The target is a DUF2693 domain-containing protein, or one domain of it: MKTLLFKIAHSIKANYSTFSDALKQAWKIIKLRMKMKFINVVFQYKKVDGSIRNAVGTLNVSYESKGGKSVNYSVVNYFDIESNGWRSFKAENLI

The starting binder is an antibody Fv: VH: QITLKESGPTLVKPTQTLTLTCTFSGFSADSDKVILSWIRQPPGKALEWLASIGKGDFTLNNPSLKSRLTVTKDTSKNQVVLTMTNMDPVDTATYYCARVRTLRGYTYMMDVWGQGTLVTVSS VL: DIQMTQSPSSLSTSVGDRVTITCRASQGIYNSLAWYQQKPGKAPKLLIYAASKLQSGVASRFSGSGSGTDFTFTISSLQPEDVATYFCQQDFLLPFTFGQGTKLEIK

Folding the sequences together gives this model.
Amino acid sequence: MKTLLFKIAHSIKANYSTFSDALKQAWKIIKLRMKMKFINVVFQYKKVDGSIRNAVGTLNVSYESKGGKSVNYSVVNYFDIESNGWRSFKAENLI
Amino acid sequence: QITLKESGPTLVKPTQTLTLTCTFSGFSADSDKVILSWIRQPPGKALEWLASIGKGDFTLNNPSLKSRLTVTKDTSKNQVVLTMTNMDPVDTATYYCARVRTLRGYTYMMDVWGQGTLVTVSS
Amino acid sequence: DIQMTQSPSSLSTSVGDRVTITCRASQGIYNSLAWYQQKPGKAPKLLIYAASKLQSGVASRFSGSGSGTDFTFTISSLQPEDVATYFCQQDFLLPFTFGQGTKLEIK
């Protein structure tokens, strides 16, 4: 648990003047992902083009069998209810 | 066969703290994987979802009541405990616990319910 | 919060009749709707989930339809044991909210 928190914070730390601020953002990401395991969650993030997405997302889906997947701690994947598909955003861009 | 049973006081005075226990049995899986909700129904009124607790004691609370609610799980006893502070006569209701089932991210539905316990808040 | 409004609040009809109850959500909820039956003094029983899917062990005379904001619950041929209050619940967003219920009686 705290290992994941620090992995996320380290992956985005270049965007912050203090590591403490990176940890606060990493904690926001962890809380969002924990909620999405159980319910649909409304959240906002800044897209790469600078615009804001108002998302309704979930991780409570049973789509896959198994597979080894490489982990990018600076990217958040989620199933977007409105677009009926997987989307991702940069962890530092969660609002 | 999955069963749920609520237990606790039936009479509580205003300002007191209510503690209710839901005891569950008949699950084949690890009790930590059980997701339970607390729901109440005031006499003659609609059901109101209060809180849910899932794996690793992850909790969800109704925002309108979140400062008053605490939900905990004791997997060694197959119990979930609801604590609700500062009770008021408007909190008089039948309190239910229910098993939550999620299917493919579609639903957060209560498919097994306890019998409920009426809690009256009165001087 | 998403408001769930049911209609009618009560109805009285005869055994064998077709019963229709509606539920309206204050915003789009896709198909994230369940229907419950509650008999007097008893806990609710889940009948329909995902707007139209029949819960295991529930009689086939019960059905549901709709999406978005408007949903319908139907009993194709009313039986004596179906006397109860019926209500919908949205599970799209927190807080999960319930309709006020429809009391069904037999003439």

Binder residues are marked HC (heavy chain) or LC (light chain) and numbered sequentially along each chain; unmarked residues are the target's. The site spans helical Met34, Lys35, Lys37, Phe38, Ile81 and Glu82, loop residues Ile39, Asn40 and Asn60, and strand residues including Val42 and Val56. Initially, HC lies mainly around Phe38, LC covers Asn40, Val42, Val56 and Ile81, and both touch Ile39.

All structures and outcomes here are predicted, not measured. Each candidate is made from the running best and compared with it.

What happens with valine in place of HC Phe58, in CDR-H2?

The modelled interface deteriorates, and phenylalanine stays. Its ring lies against Met34, Lys35 and Phe38, whereas valine reaches only Phe38. HC Tyr108 also loses Phe38, although HC Tyr106 gains Ile81. Valine is probably too short to span this face of the helix.

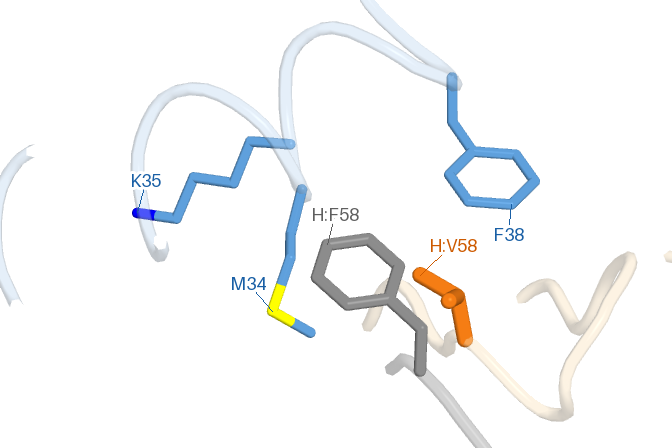
Valine in place of HC Phe58 near Met34, Lys35 and Phe38, with the old side chain gray, the new one orange and target residues blue. Each close-up shows one of several predicted models, with close polar atoms joined by dashes; some don't hold up in repeat predictions, and the text doesn't count them.

How does histidine fare in place of LC Phe92, in CDR-L3?

It makes the modelled interface deteriorate and is dropped. Phenylalanine rests against Val56 while its backbone hydrogen-bonds to Asn40. The candidate cannot be placed reliably, so it is only an inference that a smaller, more polar ring suits this hydrophobic surface less well.

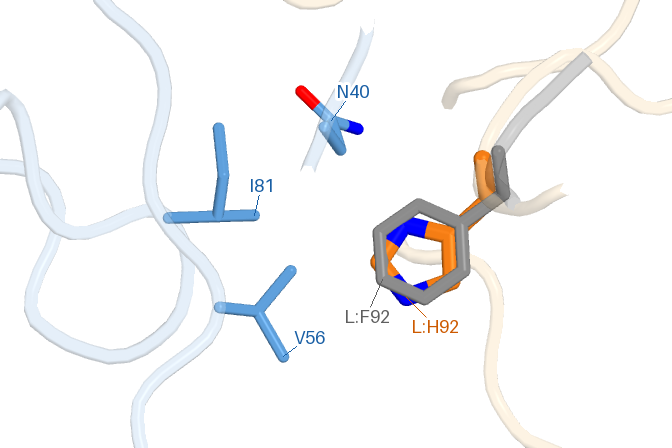
Histidine in place of LC Phe92, with Asn40, Val56 and Ile81.

What about glutamine in place of HC Thr102, in CDR-H3, with tyrosine in place of LC Phe92?

The modelled interface improves, and both mutations enter the running best. Glutamine keeps threonine's contact with Asn60, while its longer amide side chain lies against Phe38 and hydrogen-bonds to the backbone of Lys37 and Phe38. Tyrosine retains the backbone bond to Asn40 and shifts from Val56 to Ile81. HC Arg104 also gains Ser62. Neither mutation can be credited separately.

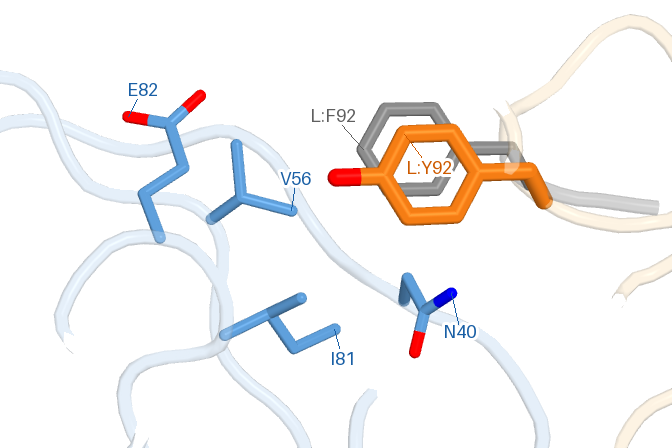
Tyrosine in place of LC Phe92, with Asn40, Val56, Ile81 and Glu82.

What does tyrosine do in place of HC Thr107, in CDR-H3?

The modelled interface deteriorates sharply, so threonine remains. It only grazes Phe38 and Asn60, yet with tyrosine no dependable binding arrangement emerges. A bulky ring may crowd the interface or reshape the loop; light contact need not mean spare room.

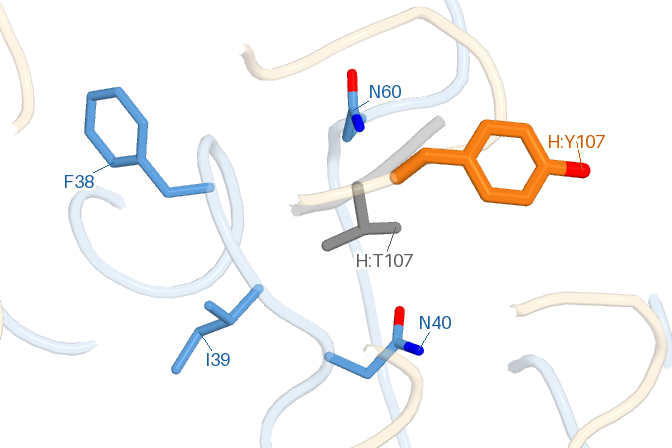
Tyrosine in place of HC Thr107, laid onto the earlier design's pose, with Phe38, Ile39, Asn40 and Asn60.

And tryptophan in place of HC Leu60, in CDR-H2?

Here the modelled interface deteriorates, and leucine is kept. Tryptophan trades leucine's contact with Ile39 for Lys35 and Phe38. Meanwhile HC Phe58 loses Lys35, and HC Gln102 loses its hydrogen bond to Phe38. The large indole seems to make its contacts at its neighbours' expense.

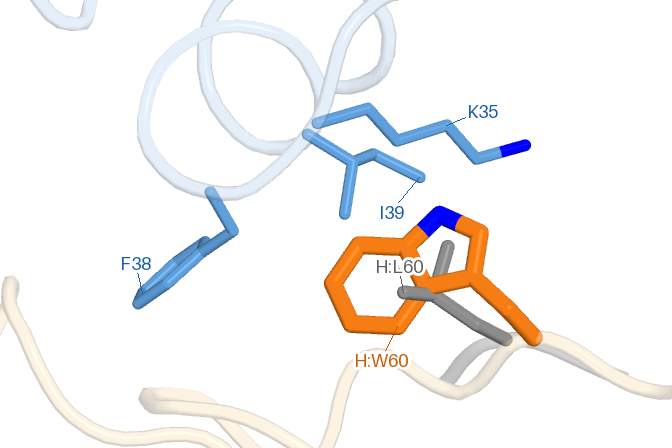
Tryptophan in place of HC Leu60, with Lys35, Phe38 and Ile39.

What comes of combining valine in place of HC Phe58, histidine in place of LC Tyr30 (CDR-L1) and isoleucine in place of LC Tyr92?

The modelled interface deteriorates greatly, and none is retained. In the running best, HC Phe58 covers Met34, Lys35 and Phe38, and both tyrosines meet Ile81. The candidate's placement is uncertain. Shrinking aromatic side chains on both chains plausibly removes too much packing, but the blame cannot be divided.

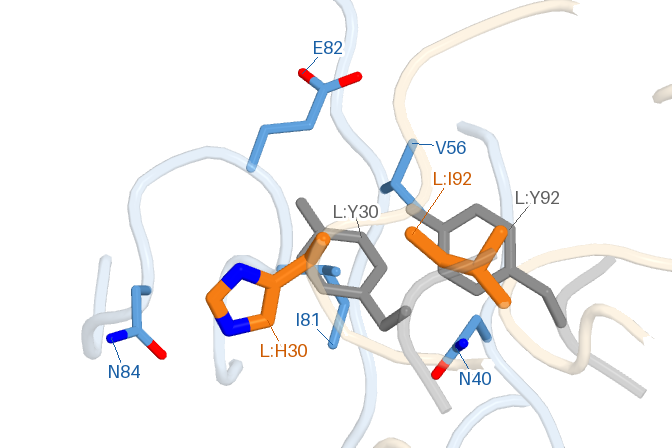
Isoleucine in place of LC Tyr92 and histidine in place of LC Tyr30, with Asn40, Val56, Ile81, Glu82 and Asn84.

How does asparagine fare in place of HC Asp32, in CDR-H1?

The modelled interface is about the same, and the running best stands. Aspartate only brushes Phe38, and its neutral counterpart makes no consistent contact. Elsewhere LC Tyr92 gains packing against Asn40, while HC Gln102 loses Asn60. This peripheral charge appears to matter little.

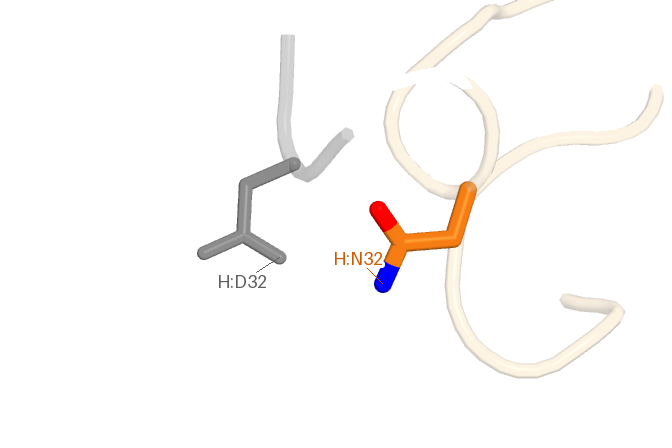
Asparagine in place of HC Asp32, with the old binder laid onto the new pose and no target residue near enough to draw.

What happens with histidine in place of HC Tyr108, in CDR-H3?

The modelled interface improves, and histidine is carried forward. Tyrosine presses against Ile39, whereas histidine only skims Phe38 and Ile39, so direct contact does not explain the gain. A backbone-to-backbone hydrogen bond does appear between HC Gly105 and Asn60, suggesting that the smaller ring lets the loop settle differently.

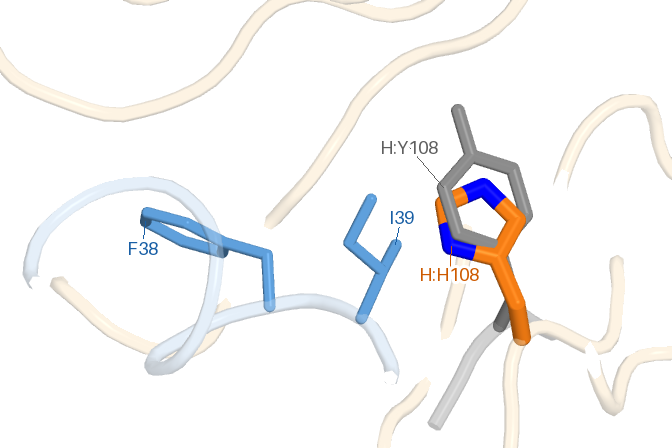
Histidine in place of HC Tyr108, with Phe38 and Ile39.

What about threonine in place of HC Gln102 with proline in place of HC Arg104, both in CDR-H3?

The modelled interface holds roughly level, and neither is adopted. Threonine gives up glutamine's hydrogen bond and packing at Phe38, only grazing that residue and Asn60. Proline sits against Val61, where arginine merely skirts Asn60, Val61 and Tyr63. A loss and a gain may cancel, or both may be small.

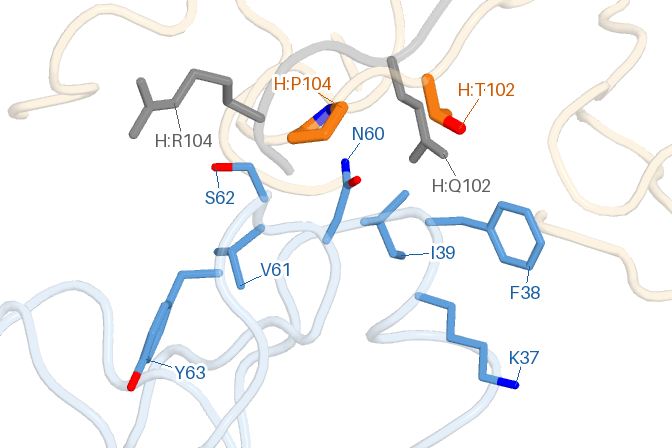
Proline in place of HC Arg104 and threonine in place of HC Gln102, with Lys37 to Ile39 and Asn60 to Tyr63.

What follows from isoleucine in place of HC Leu60, tyrosine in place of HC His108 and phenylalanine in place of LC Tyr92?

Together they make the modelled interface deteriorate markedly, and all are discarded. The contacts do not explain it. Isoleucine still meets Ile39, tyrosine turns histidine's glancing touch into a hydrogen bond to the Phe38 backbone, and phenylalanine keeps Asn40 and Ile81 while adding Val56. More contacts need not make a better design.

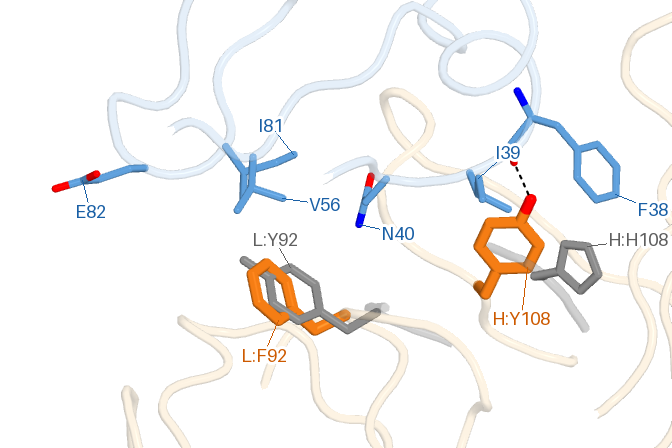
Phenylalanine in place of LC Tyr92 and tyrosine in place of HC His108, with Phe38, Ile39, Asn40, Val56, Ile81 and Glu82.

And alanine in place of LC Tyr92?

The modelled interface deteriorates severely, so tyrosine stays. The candidate has no trustworthy placement. Alanine could in principle make the same backbone bond to Asn40, but its methyl group cannot replace a ring against Ile81, which suggests that the side chain itself matters.

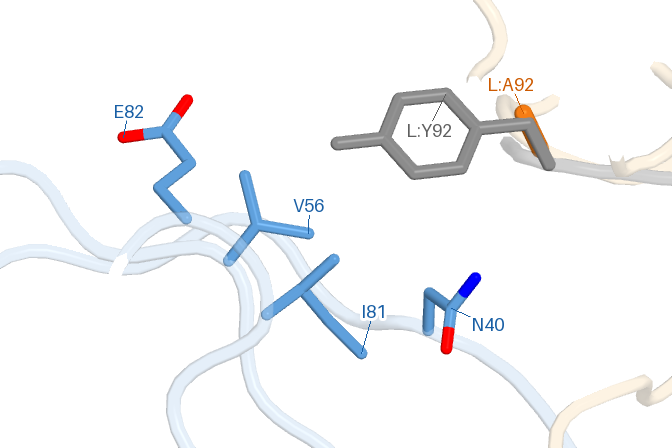
Alanine in place of LC Tyr92, laid onto the earlier design's pose, with Asn40, Val56, Ile81 and Glu82.

How does a candidate fare with valine in place of HC Ile35 (CDR-H1) and phenylalanine in place of both LC Tyr92 and LC Leu93?

Its modelled interface deteriorates steeply, leaving the running best unchanged. Beforehand, HC Ile35 touches Phe38, LC Tyr92 engages Asn40 and Ile81, and LC Leu93 lies against Asn40 and Val42. The new contacts are too uncertain to read. A shorter side chain, a missing hydroxyl or added bulk could each contribute.

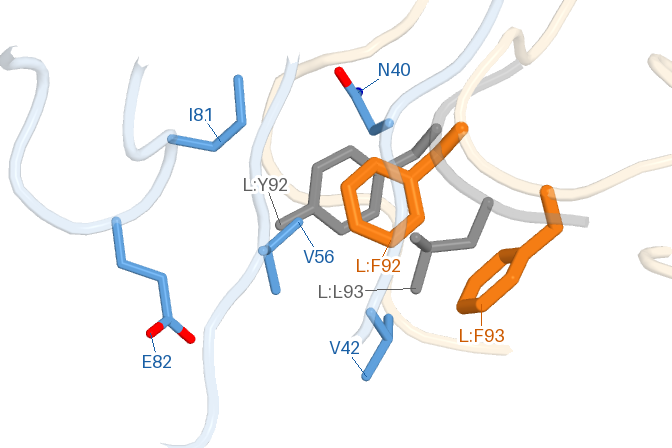
Phenylalanine in place of both LC Tyr92 and LC Leu93, with Asn40, Val42, Val56, Ile81 and Glu82.

What does leucine do in place of HC Tyr106, in CDR-H3?

It leaves the modelled interface much as it is, and tyrosine is retained. Tyrosine lightly touches Asn60, while leucine hydrogen-bonds to it through its own backbone. That bond brings no evident benefit, and the position seems to accept either side chain.

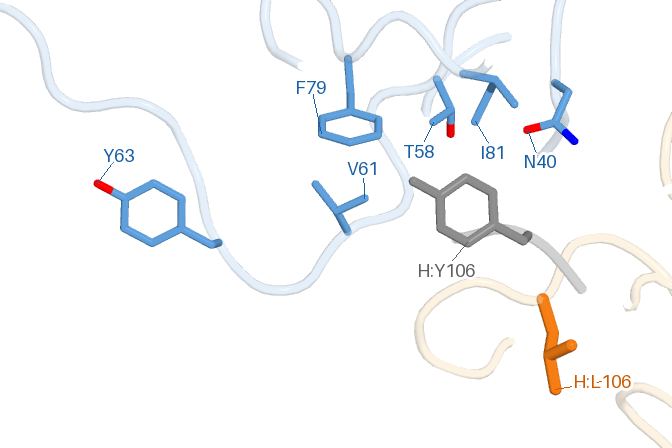
Leucine in place of HC Tyr106, with Asn40, Thr58, Val61, Tyr63, Phe79 and Ile81.

What comes of aspartate in place of HC Leu60, valine in place of HC Gln102 and threonine in place of LC Leu94 (CDR-L3)?

The modelled interface improves, making this candidate the running best. Aspartate keeps the Ile39 contact and adds a salt bridge to the positively charged Lys35. Valine lacks glutamine's hydrogen bond but nestles against Phe38 and Asn60, and threonine meets Ile39 as leucine does. HC Phe58 leaves Lys35 and Phe38 for Lys31. The charge pairing may help, though no mutation is isolated.

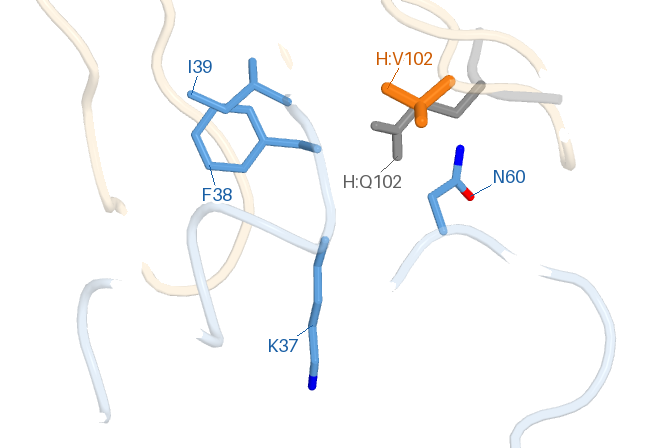
Valine in place of HC Gln102, with Lys37, Phe38, Ile39 and Asn60.

What about glutamine in place of LC Leu93, in CDR-L3?

The modelled interface deteriorates sharply, and leucine remains. Glutamine keeps Val42 but loses leucine's packing against Asn40. HC His108 gains Ile39 and a hydrogen bond to the Phe38 backbone without making up the difference. A flexible, polar amide probably fits here less well than a branched hydrocarbon.

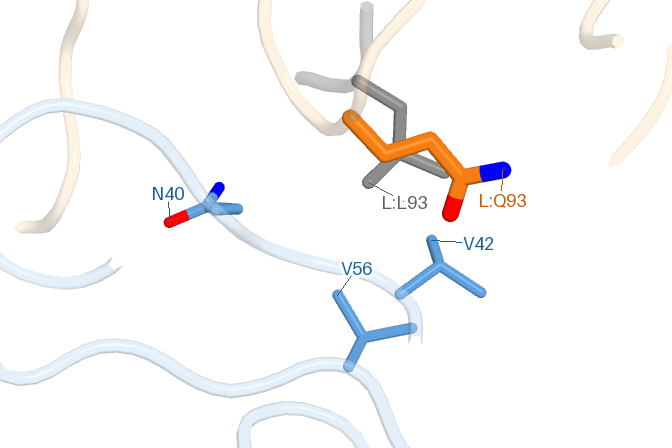
Glutamine in place of LC Leu93, with Asn40, Val42 and Val56.

What happens with isoleucine in place of HC Lys55, in CDR-H2, and lysine in place of LC Tyr92?

With this pair the modelled interface deteriorates, and neither is kept. Isoleucine preserves contact with Met34 and removes a positive charge close to Lys37. The new lysine retains the backbone bond to Asn40 and forms a salt bridge with Glu82, but loses tyrosine's packing against Val56 and Ile81. LC Leu93 also loses Asn40. The lost packing may outweigh both the better-matched charges and the new contacts of HC Ser52 and HC His108 with Phe38, and of HC Tyr106 with Asn84.

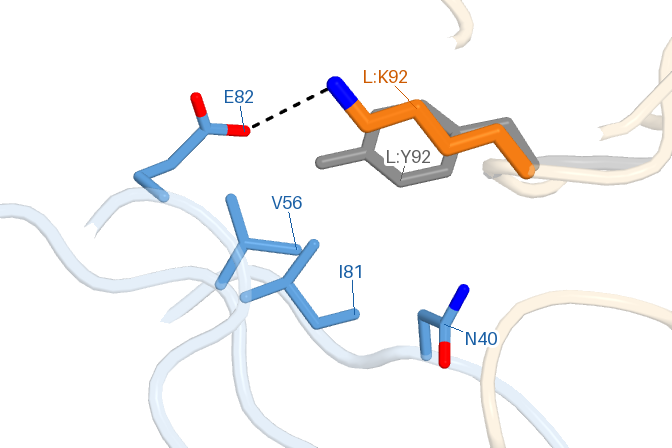
Lysine in place of LC Tyr92, with Asn40, Val56, Ile81 and Glu82.

And asparagine in place of HC Asp60, with glycine in place of HC Arg104?

The modelled interface deteriorates greatly, so the running best stands. Asparagine still touches Ile39 but, being neutral, loses the salt bridge to Lys35. Glycine grazes Asn60 and Val61 as arginine does, without reaching Ser62. The lost charge pair, a floppier CDR-H3, or both could be responsible.

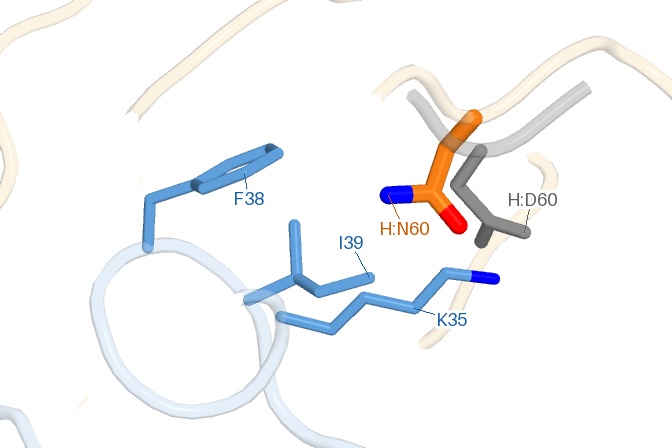
Asparagine in place of HC Asp60, with Lys35, Phe38 and Ile39.

How does methionine fare in place of HC Ile35, in CDR-H1?

The modelled interface improves, and methionine joins the running best. Isoleucine touches Phe38, while the longer, flexible methionine also reaches Ile39. HC Phe58 leaves Lys31 and gains Lys35, Phe38 and Ile39. Fuller hydrophobic coverage apparently outweighs the loss of the HC Asp60 salt bridge and of LC Phe96's contact with Ile39.

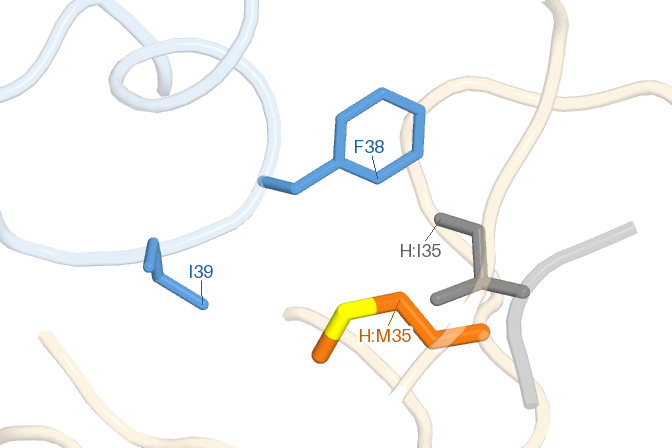
Methionine in place of HC Ile35, with Phe38 and Ile39.

Which design is best overall?

It is this last candidate: VH: QITLKESGPTLVKPTQTLTLTCTFSGFSADSDKVMLSWIRQPPGKALEWLASIGKGDFTDNNPSLKSRLTVTKDTSKNQVVLTMTNMDPVDTATYYCARVRVLRGYTHMMDVWGQGTLVTVSS VL: DIQMTQSPSSLSTSVGDRVTITCRASQGIYNSLAWYQQKPGKAPKLLIYAASKLQSGVASRFSGSGSGTDFTFTISSLQPEDVATYFCQQDYLTPFTFGQGTKLEIK

It carries methionine in place of HC Ile35, aspartate in place of HC Leu60, valine in place of HC Thr102, histidine in place of HC Tyr108, tyrosine in place of LC Phe92 and threonine in place of LC Leu94. Its modelled interface improves greatly on the start and is predicted with confidence.

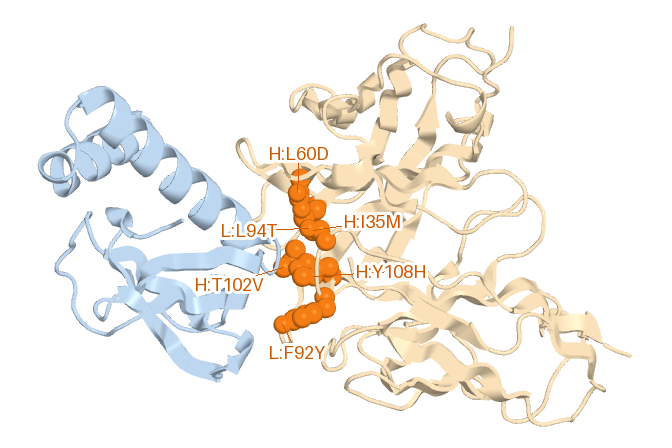
The whole final complex, with the target pale blue, the binder pale orange and side chains that differ from the start as orange spheres.

What does this target want from a binder?

The predictions favor hydrophobic cover over Phe38 and Ile39, supplied by the flexible HC Met35 and by the ring of HC Phe58, which also spans Met34 and Lys35. Beside them, HC His108 is preferred to tyrosine, and in the final complex it touches Ile39 and hydrogen-bonds to the Phe38 backbone. HC Asp60 and LC Thr94 at Ile39, and HC Val102 at Asn60, are supported only as a group, and the Lys35 salt bridge appears dispensable.

Around Asn40, they favor a large aromatic at LC 92, with tyrosine reaching Ile81 alongside LC Tyr30 and HC Tyr106, and the nonpolar LC Leu93 against Asn40 and Val42.

They disfavor shrinking HC Phe58 or the ring at LC 92, putting bulky rings at HC 60 or HC 107, and placing a polar amide at LC 93. A new hydrogen bond or salt bridge does not by itself predict a better design, so each needs weighing against the packing that changes around it.